# A helical minibinder on a NUDIX hydrolase

The surface covered by this binder lay on a NUDIX-family hydrolase from Holdemania. It ran from an acidic patch, built from helix and loop, past a tryptophan-bearing loop to a set of strands with several nonpolar side chains. The 77-residue binder laid two helices across it. All structures and binding effects described here, however plausible, were computed predictions and were not measured.

Target sequence: MKLIRKKRRSVLKNPWIQIFQDEAEYPDGRKLSYTVLHYPHPSAGMVVENARGQILLIRSWRYPTGKEGWEIPAGSAESGETPCSAAIREVVEETGIETQATELLCQFYPSNGMSDQLVYVYAGTAKSENITIDPDEVEEAAWFDQESVLRMLKAGMIPCGISQLGLRTWFMKK

Starting binder: NPLTPRQRRRRRRRRARQRFNQNVQQQLVNYLQKKIEVQASGGPGNKEQMERLLDELVEQVEAEYEKYEREIEEIEK

A model of the two together, with the target as the first chain:
């Protein structure tokens, strides 16, 4: 049963996010207030495979659990940038690896009860294998055997939701 | 090989944006948890409490955006 927006108030807006406070009703007249996060730019990431069948992952110390957290390269699209171009650019910026996208794996809303943030995850192939990182951005980047990535998923070493969905979709299509 | 000054500035801007986005997401989660608690307690004045929680979220996101802008200004120097 769909909610009908009756009133929308913009309570914050900047280049990266807008917050709306909506007053909405069900068709039967029940009322609720709804806080919505609007993201003007989608996010994009890539599952990158090299010539040896290995998968590119990055590790970040910014993960609040204090555990090792491995992720696929990903980030926000810039103004006027397609999600595919954003995925390719983010891989280069985080790892120095040039890639070619081969397929869109999935497109989804990571928190569709709270926001309209849209995420695209591509499969792609690496044009080179030499990783170059900025230690101030990522702690580590490396190539992993597919079997190792599966074990890492099972062991909770890849806690990022975008990464889990992208990697699991990639493996399902193999 | 060292990054060019232009490449370093681009990466620094990217990190500032990532920190902003992460911090905003944390503030939203905090807000939603408090909202659930206020709704569960019930009673008179819940609408006023909910508006105060929303005002707090807005203030926190504005503060995060100001931090982001200061980081960008330092990078552009």
């Amino acid at each position: 049963m769909k909610l009908i927006r009756k009133k929308r108030r913009s309570v914050l807006k900047n280049p990266w996010i807008q917050i709306f406070q909506d007053e909405a009703e069900y068709p039967d007249g029940r009322k609720l207030s709804y806080t919505v996060l609007h993201y003007p730019h989608p996010s994009a990431g890539m599952v990158v495979e090299n010539a040896r069948g290995q998968i590119l992952l990055i590790r970040s110390w910014r993960y609040p659990t204090g555990k090792e957290g491995w992720e696929i390269p990903a980030g926000s699209a810039e103004s006027g940038e397609t999600p595919c171009s954003a995925a390719i650019r983010e891989v280069v910026e985080e790892t120095g690896i040039e890639t070619q996208a081969t397929e869109l794996l999935c497109q989804f809303y990571p928190s569709n009860g709270m926001s309209d943030q849209l995420v695209y995850v591509y499969a792609g192939t690496a044009k080179s294998e030499n990783i170059t990182i900025d230690p101030d951005e990522v702690e580590e980047a490396a190539w992993f055997d597919q079997e190792s990535v599966l074990r890492m998923l099972k062991a909770g070493m890849i806690p990022c939701g975008i990464s889990q969905l992208g990697l699991r979709t990639w493996f399902m299509k193999k | 090989n060292p990054l060019t000054p232009r490449q370093r500035r681009r990466r620094r801007r990217r990190r500032a944006r990532q920190r902003f986005n992460q911090n905003v997401q944390q503030q939203l989660v905090n807000y939603l948890q408090k909202k659930i608690e206020v709704q569960a307690s019930g009673g008179p004045g819940n609408k006023e409490q909910m508006e105060r929680l929303l005002d707090e979220l807005v203030e926190q996101v504005e503060a995060e955006y100001e931090k982001y802008e200061r980081e960008i200004e330092e990078i552009e120097k």

Each trial made one or more replacements in the reference, the best binder up to that point.

## The edge of helix 1

Trial 1 made Leu32Gln in helix 1, where the leucine had rested against target Met114. The predicted effect on affinity was beneficial, and the variant became the reference. Glutamine kept the same contact, so the contacts did not explain the gain.

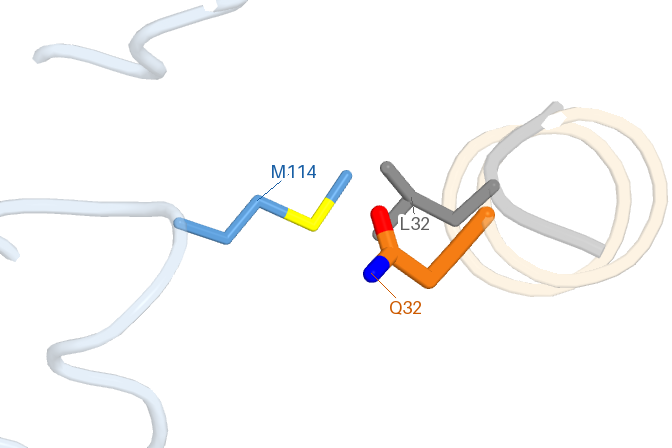
Leu32Gln beside target Met114, with the old side chain gray, the new one orange and the target blue. Here and below, any dashes link polar atoms that lie close in one sampled model; only those that persist from model to model count as bonds in the text.

Trial 2 made Gln18Met + Glu37Ala. Binder Gln18 had grazed target Glu94, while Glu37 had no lasting partner on the target. With these in the binder, predicted affinity roughly held, and the reference stayed. Methionine only brushed target Arg62, alanine made no regular contact, and binder Leu28 lost target Met114. Neither new side chain appeared to add much interface.

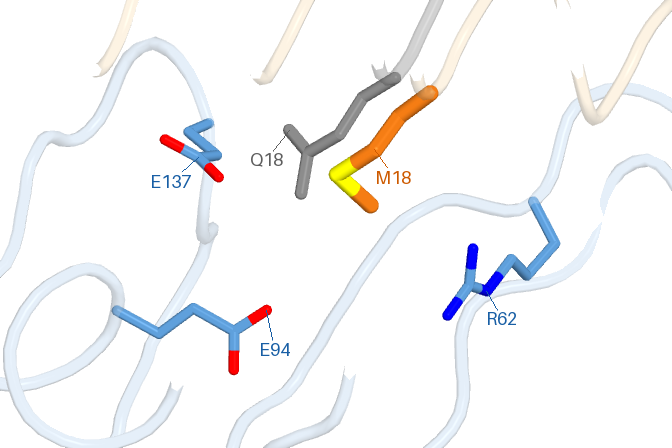
Gln18Met with target Arg62, Glu94 and Glu137.

## The strands and the acidic patch

Trial 3 made Lys35Glu + Leu54Gln. The lysine had skimmed target Thr35, and the leucine, on helix 2, had lain against target Val11 and Gln21. In the modelled complex the pair was strongly affinity-reducing and was dropped. No reliable binding arrangement emerged. Putting an amide against a valine was a plausible cause, although the charge reversal could have contributed.

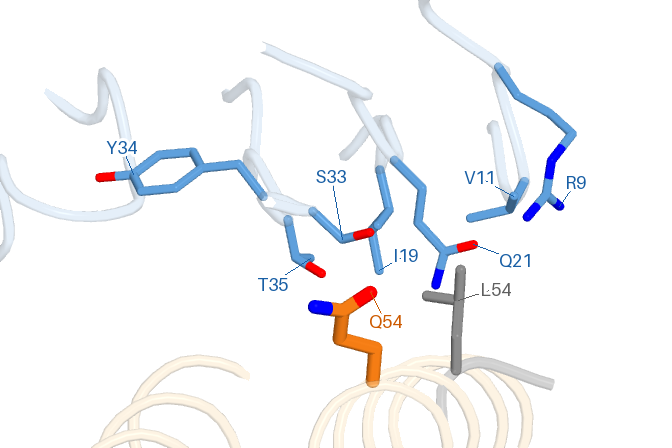
Leu54Gln among target residues including Val11, Ile19 and Gln21.

Trial 4 made Val58Phe one turn along helix 2, where the valine had met target Val11 and Leu12. Binding was expected to be much weaker, and the reference stood. The binder could no longer be placed with confidence. Since phenylalanine is also nonpolar, the likely problem was a ring too large for the space.

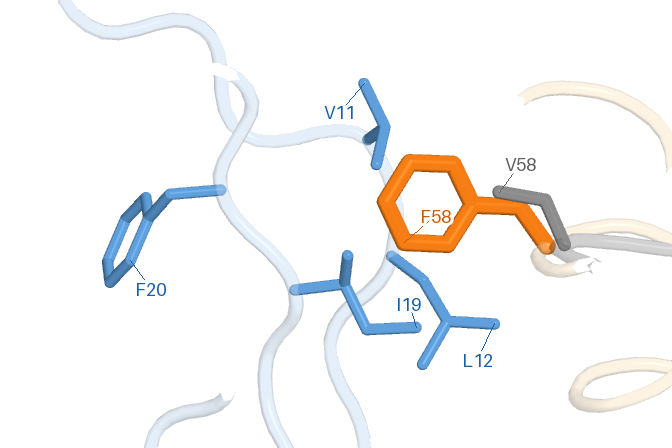
Val58Phe, overlaid on the earlier design's pose, with target Val11, Leu12, Ile19 and Phe20.

Trial 5 made Arg15Glu + Phe20Met in helix 1. The arginine had formed salt bridges with target Asp134 and Glu137, and the phenylalanine had covered target Trp16 and Ile17. The computed effect on affinity was detrimental, and neither was kept. Glutamate now sat near the like charge of target Glu137, while methionine retained Trp16 but lost Ile17. Repulsion, poorer packing or both could have been responsible.

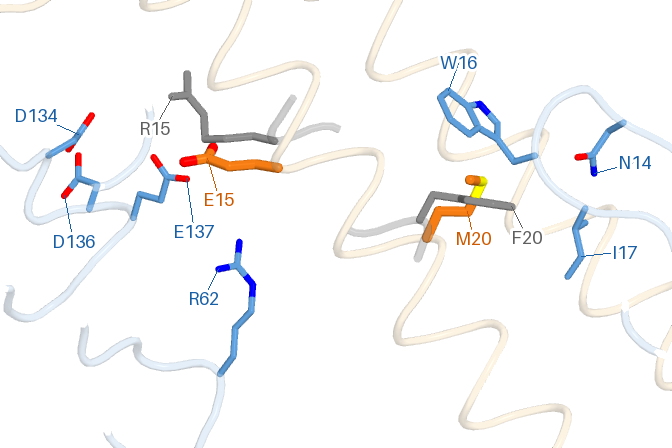
Arg15Glu + Phe20Met with target residues including Trp16, Ile17, Asp134 and Glu137.

Trial 6 made Leu54Ala + Glu62Tyr in helix 2. The leucine had contacted target Val11 and Gln21, and the glutamate target Leu12. When these went into the binder, predicted affinity fell sharply, and both were discarded. The complex had no dependable geometry. Both variants lacking binder Leu54 had fared badly, suggesting that its nonpolar bulk mattered, but each carried a second replacement.

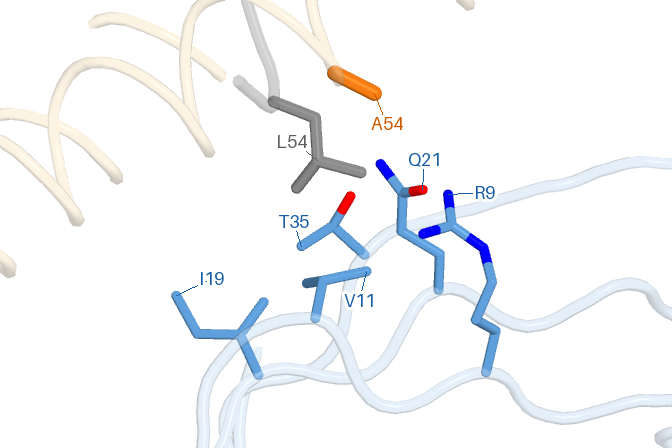
Leu54Ala near target Val11, Ile19 and Gln21.

Trial 7 made Glu62Trp alone, again replacing the glutamate that leaned on target Leu12. This was predicted to be a strongly affinity-reducing change and was not retained. Tryptophan still touched Leu12, so the contacts left the loss unexplained. If bulky rings suited this position poorly, the tyrosine might also have contributed to the preceding result.

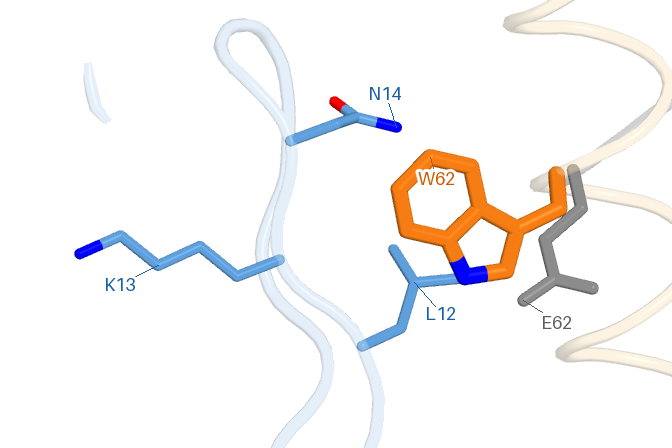
Glu62Trp beside target Leu12, Lys13 and Asn14.

Trial 8 made Gln18Asp + Glu51Asp. The glutamine had lightly touched target Glu94, and the glutamate had paired with target Arg9. There was reason to expect weaker binding, and the reference was unchanged. Binder Asp51, shorter by one carbon, lost the salt bridge. Binder Asp18 only grazed target Ser76, and binder Arg14 lost its bridge to target Glu94. Either the shorter reach or a new acid beside the acidic patch could have accounted for the decline.

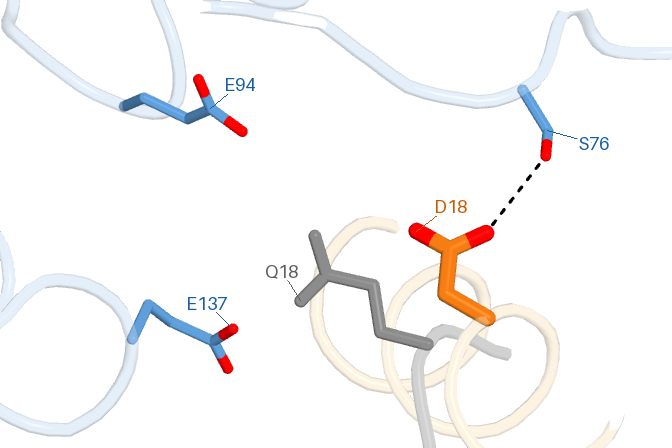
Gln18Asp with target Ser76, Glu94 and Glu137.

Trial 9 made Val58Asn, at the valine seated against target Val11 and Leu12. The predicted effect on affinity was severely detrimental, and valine stayed. The binder's placement became uncertain. Asparagine is close to valine in size but polar, so together with the phenylalanine result this suggested a site needing both compactness and nonpolar character.

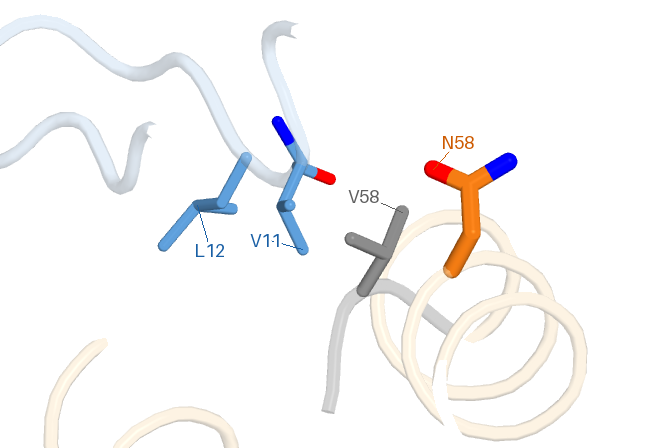
Val58Asn with target Val11 and Leu12.

Trial 10 made Gln18Met + Leu57Asp. The glutamine had been at the fringe of target Glu94, and the leucine had rested on target Ile19. With this pair, computed affinity fell steeply, and the variant was set aside. No trustworthy bound arrangement was found. Because Gln18Met had been tolerated in trial 2, the aspartate was the likelier cause: a charge pressed against isoleucine gives up water without gaining a partner.

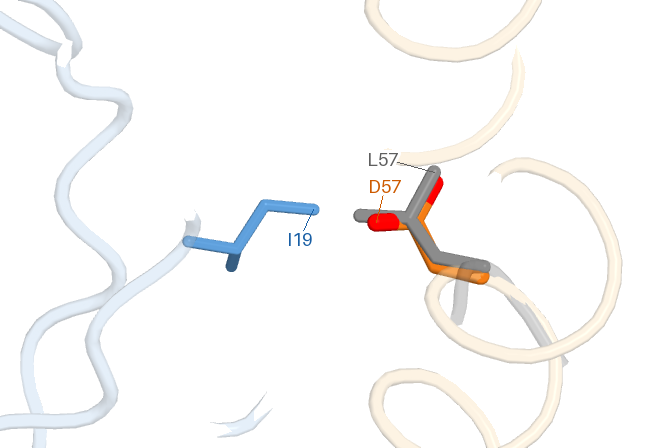
Leu57Asp, overlaid on the earlier design's pose, beside target Ile19.

## The middle of helix 1

Trial 11 made Asn21Met + Leu28Phe. The asparagine had scarcely reached target Trp16 and Ser76, while the leucine had contacted target Leu37 and Met114. In the modelled complex the pair was affinity-enhancing, and it entered the reference. Methionine settled against target Trp16, Ile17 and Tyr39. Phenylalanine kept the leucine's partners and added target Thr35 and Val36. Both plausibly buried more nonpolar surface, though their shares could not be separated.

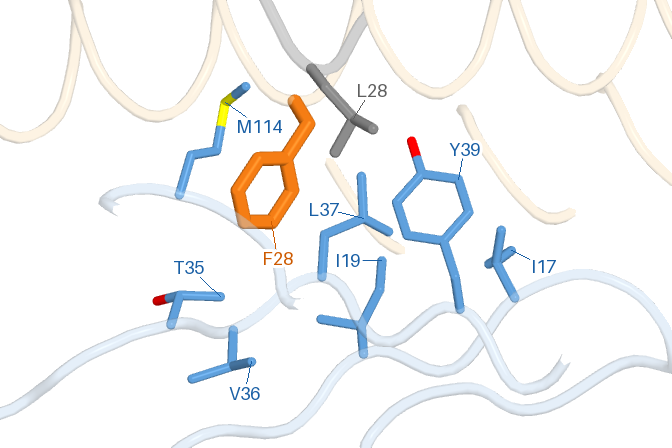
Leu28Phe among target residues including Thr35, Val36, Leu37 and Met114.

Trial 12 made Gln22Leu + Val24Trp. The glutamine had brushed target Arg62, and the valine had touched target Ile17. Binding was expected to be neither appreciably stronger nor weaker, so the reference stood. Leucine met target Pro64, and tryptophan spanned target Ile17, Leu37 and Tyr39. However, binder Phe20, Phe28 and Val29 lost contact with target Ile17, Val36 and Met114, respectively. The new packing may simply have displaced the old.

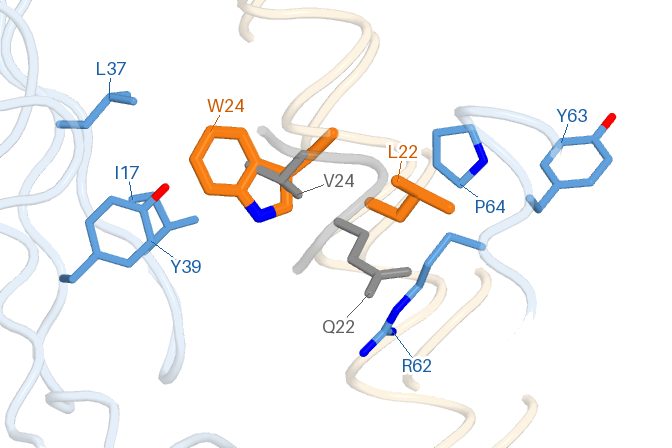
Gln22Leu + Val24Trp with target residues including Ile17, Leu37, Tyr39 and Pro64.

Trial 13 made Arg17Lys + Gln22Asp. The arginine had lain on target Trp16 and bridged to Glu78 and Glu90, close to the like charge of target Arg89. The glutamine had only just reached target Arg62. The predicted effect on affinity was beneficial, and both were carried forward. Aspartate formed a salt bridge with target Arg62 and touched Pro64. Lysine stayed on target Trp16 and near Arg89 but lacked the arginine's bridges. Elsewhere, binder Arg8 gained bridges to target Asp134 and Asp136. The new charge pairs offered a plausible explanation, although neither replacement was tested alone.

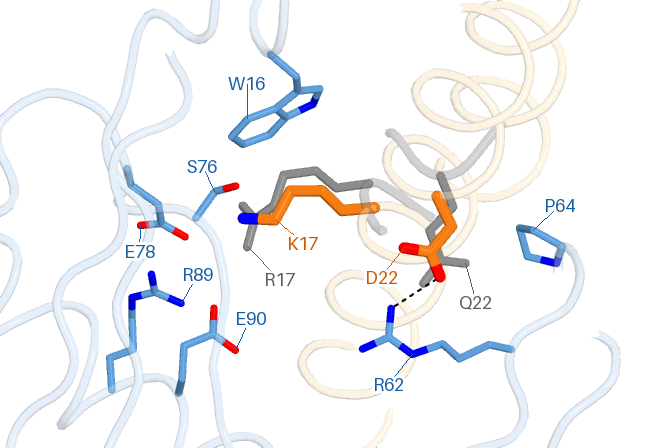
Arg17Lys + Gln22Asp with target residues including Trp16, Arg62, Pro64 and Arg89.

## The acidic loop, the tryptophan loop and their surroundings

Trial 14 made Arg15Ala + Glu73Ala. The arginine had by now paired with target Glu94, Glu137 and Glu139, whereas the glutamate had no persistent target contact. With both alanines in place, predicted affinity held about level, and the reference was kept. Binder Ala15 touched target Glu137, and binder Arg19 gained a bridge to that residue. Neighbouring arginines may have covered for the missing one.

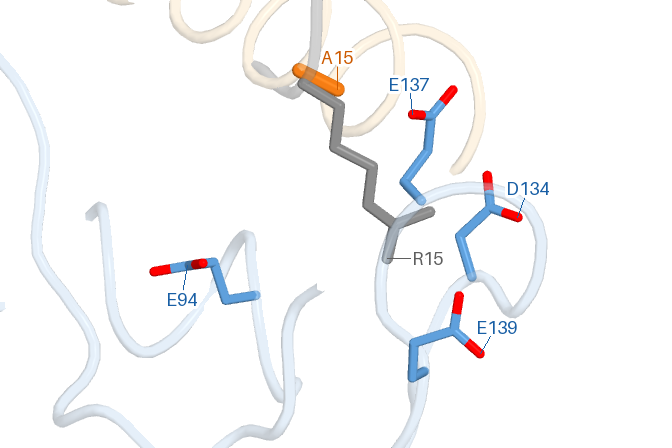
Arg15Ala with target Glu94, Asp134, Glu137 and Glu139.

Trial 15 made Phe20Asn, replacing the ring that lay against target Trp16 and Ile17. The change was computed to be strongly affinity-reducing and was rejected. Asparagine formed hydrogen bonds to target Asn14 and Trp16 but lost Ile17, and binder Arg14 exchanged some partners. The polar contacts apparently could not make up for the ring's nonpolar surface, consistent with the earlier methionine variant, which had also lost Ile17.

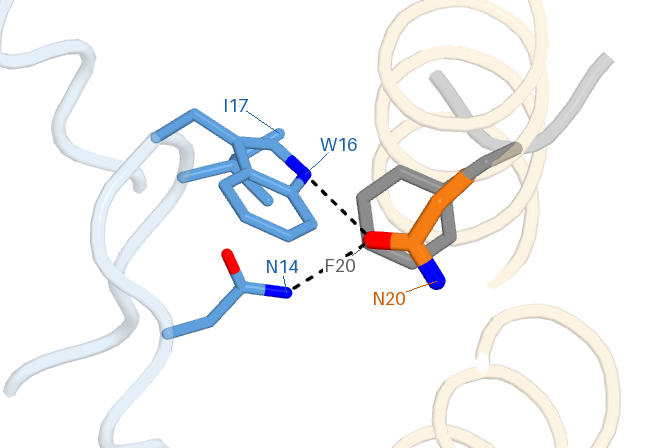
Phe20Asn with target Asn14, Trp16 and Ile17.

Trial 16 made Gln18Glu + Met50Lys. In this reference the glutamine had rested on target Arg62, and the methionine had no stable target partner. Weaker binding was expected, and neither was adopted. Glutamate merely skimmed target Ala74, lysine found no partner, and binder Asp22 lost its packing against target Arg62. As in trial 8, an acid at position 18 accompanied a decline, perhaps through repulsion from nearby acids, but again it had not been isolated.

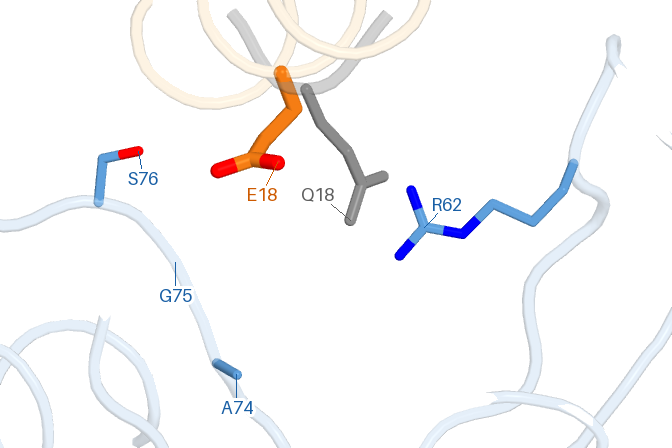
Gln18Glu with target Arg62, Ala74, Gly75 and Ser76.

Trial 17 made Lys17Ala + Glu62Leu. The lysine had lain on target Trp16 near Arg89, and the glutamate had by then only grazed target Leu12. On their introduction predicted affinity fell, and the reference stayed. Alanine still touched target Trp16, and leucine fitted against target Leu12. Farther away, binder Leu3 lost target Asp134, and binder Arg8 its bridge to target Asp136. Thinner coverage of the tryptophan was one possible cause, though the leucine could also have been responsible.

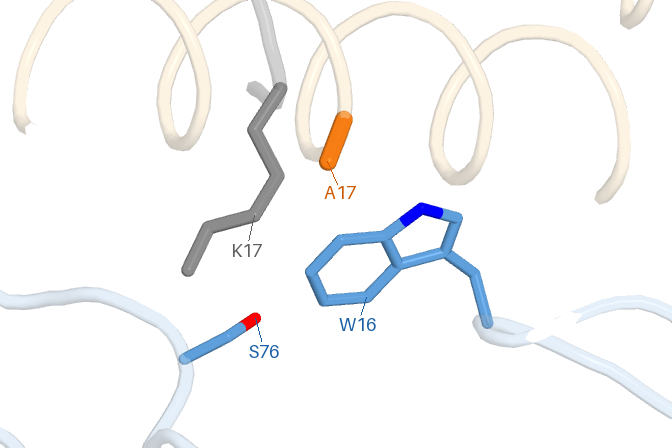
Lys17Ala with target Trp16 and Ser76.

Trial 18 made Asn23Leu, where the asparagine had been in glancing contact with target Tyr63 and Pro64. There was reason to expect about the same binding, and the replacement was not kept. Leucine lay against target Tyr63, while binder Arg15 lost its bridge to target Glu139. The added packing was perhaps too peripheral to matter, or was offset by that loss.

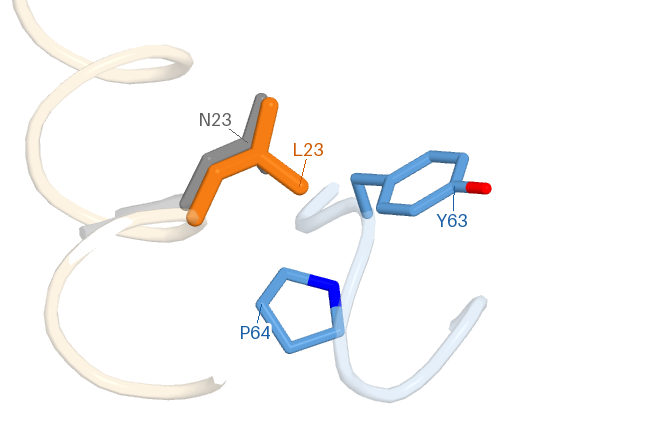
Asn23Leu with target Tyr63 and Pro64.

## The interface as a whole

The best design was the reference established in trial 13, carrying Arg17Lys + Asn21Met + Gln22Asp + Leu28Phe + Leu32Gln. Its predicted binding was far better than that of the starting binder, and its interface was modelled with confidence.

Final binder: NPLTPRQRRRRRRRRAKQRFMDNVQQQFVNYQQKKIEVQASGGPGNKEQMERLLDELVEQVEAEYEKYEREIEEIEK

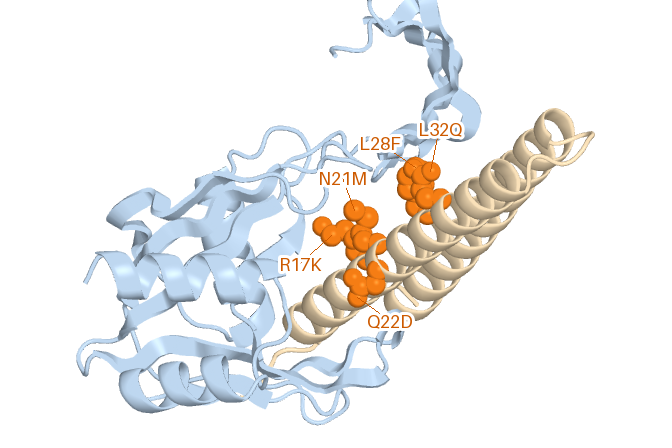
The final complex, with the target pale blue, the binder pale orange and the side chains that differ from the start as orange spheres.

The predictions favored a binder that met the target's acidic patch with positive charge. Binder arginines 8, 10, 12, 14 and 15 formed the salt bridges there, although Arg15 appeared dispensable. The adjacent target Arg62 was matched by an acid, binder Asp22, which arrived together with Lys17.

At the centre they favored large nonpolar side chains: binder Phe20 and Met21 against target Trp16 and Ile17, and binder Phe28 against target Leu37 and Met114. At position 32, glutamine was preferred to leucine. Along the strands they favored aliphatic side chains at binder positions 54, 57 and 58, flanked by binder Glu51 reaching target Arg9 and by binder Tyr65 and Tyr68 on the tryptophan loop.

The clearest things to avoid, each seen alone, were a bulky ring or a polar amide at binder position 58, a small polar residue at 20 and tryptophan at 62. Paired replacements argued more tentatively against acids at 15, 18 and 57, a shorter acid at 51, and a small or polar residue at 54. Added contacts did not by themselves improve predicted binding, particularly when neighbouring residues lost theirs.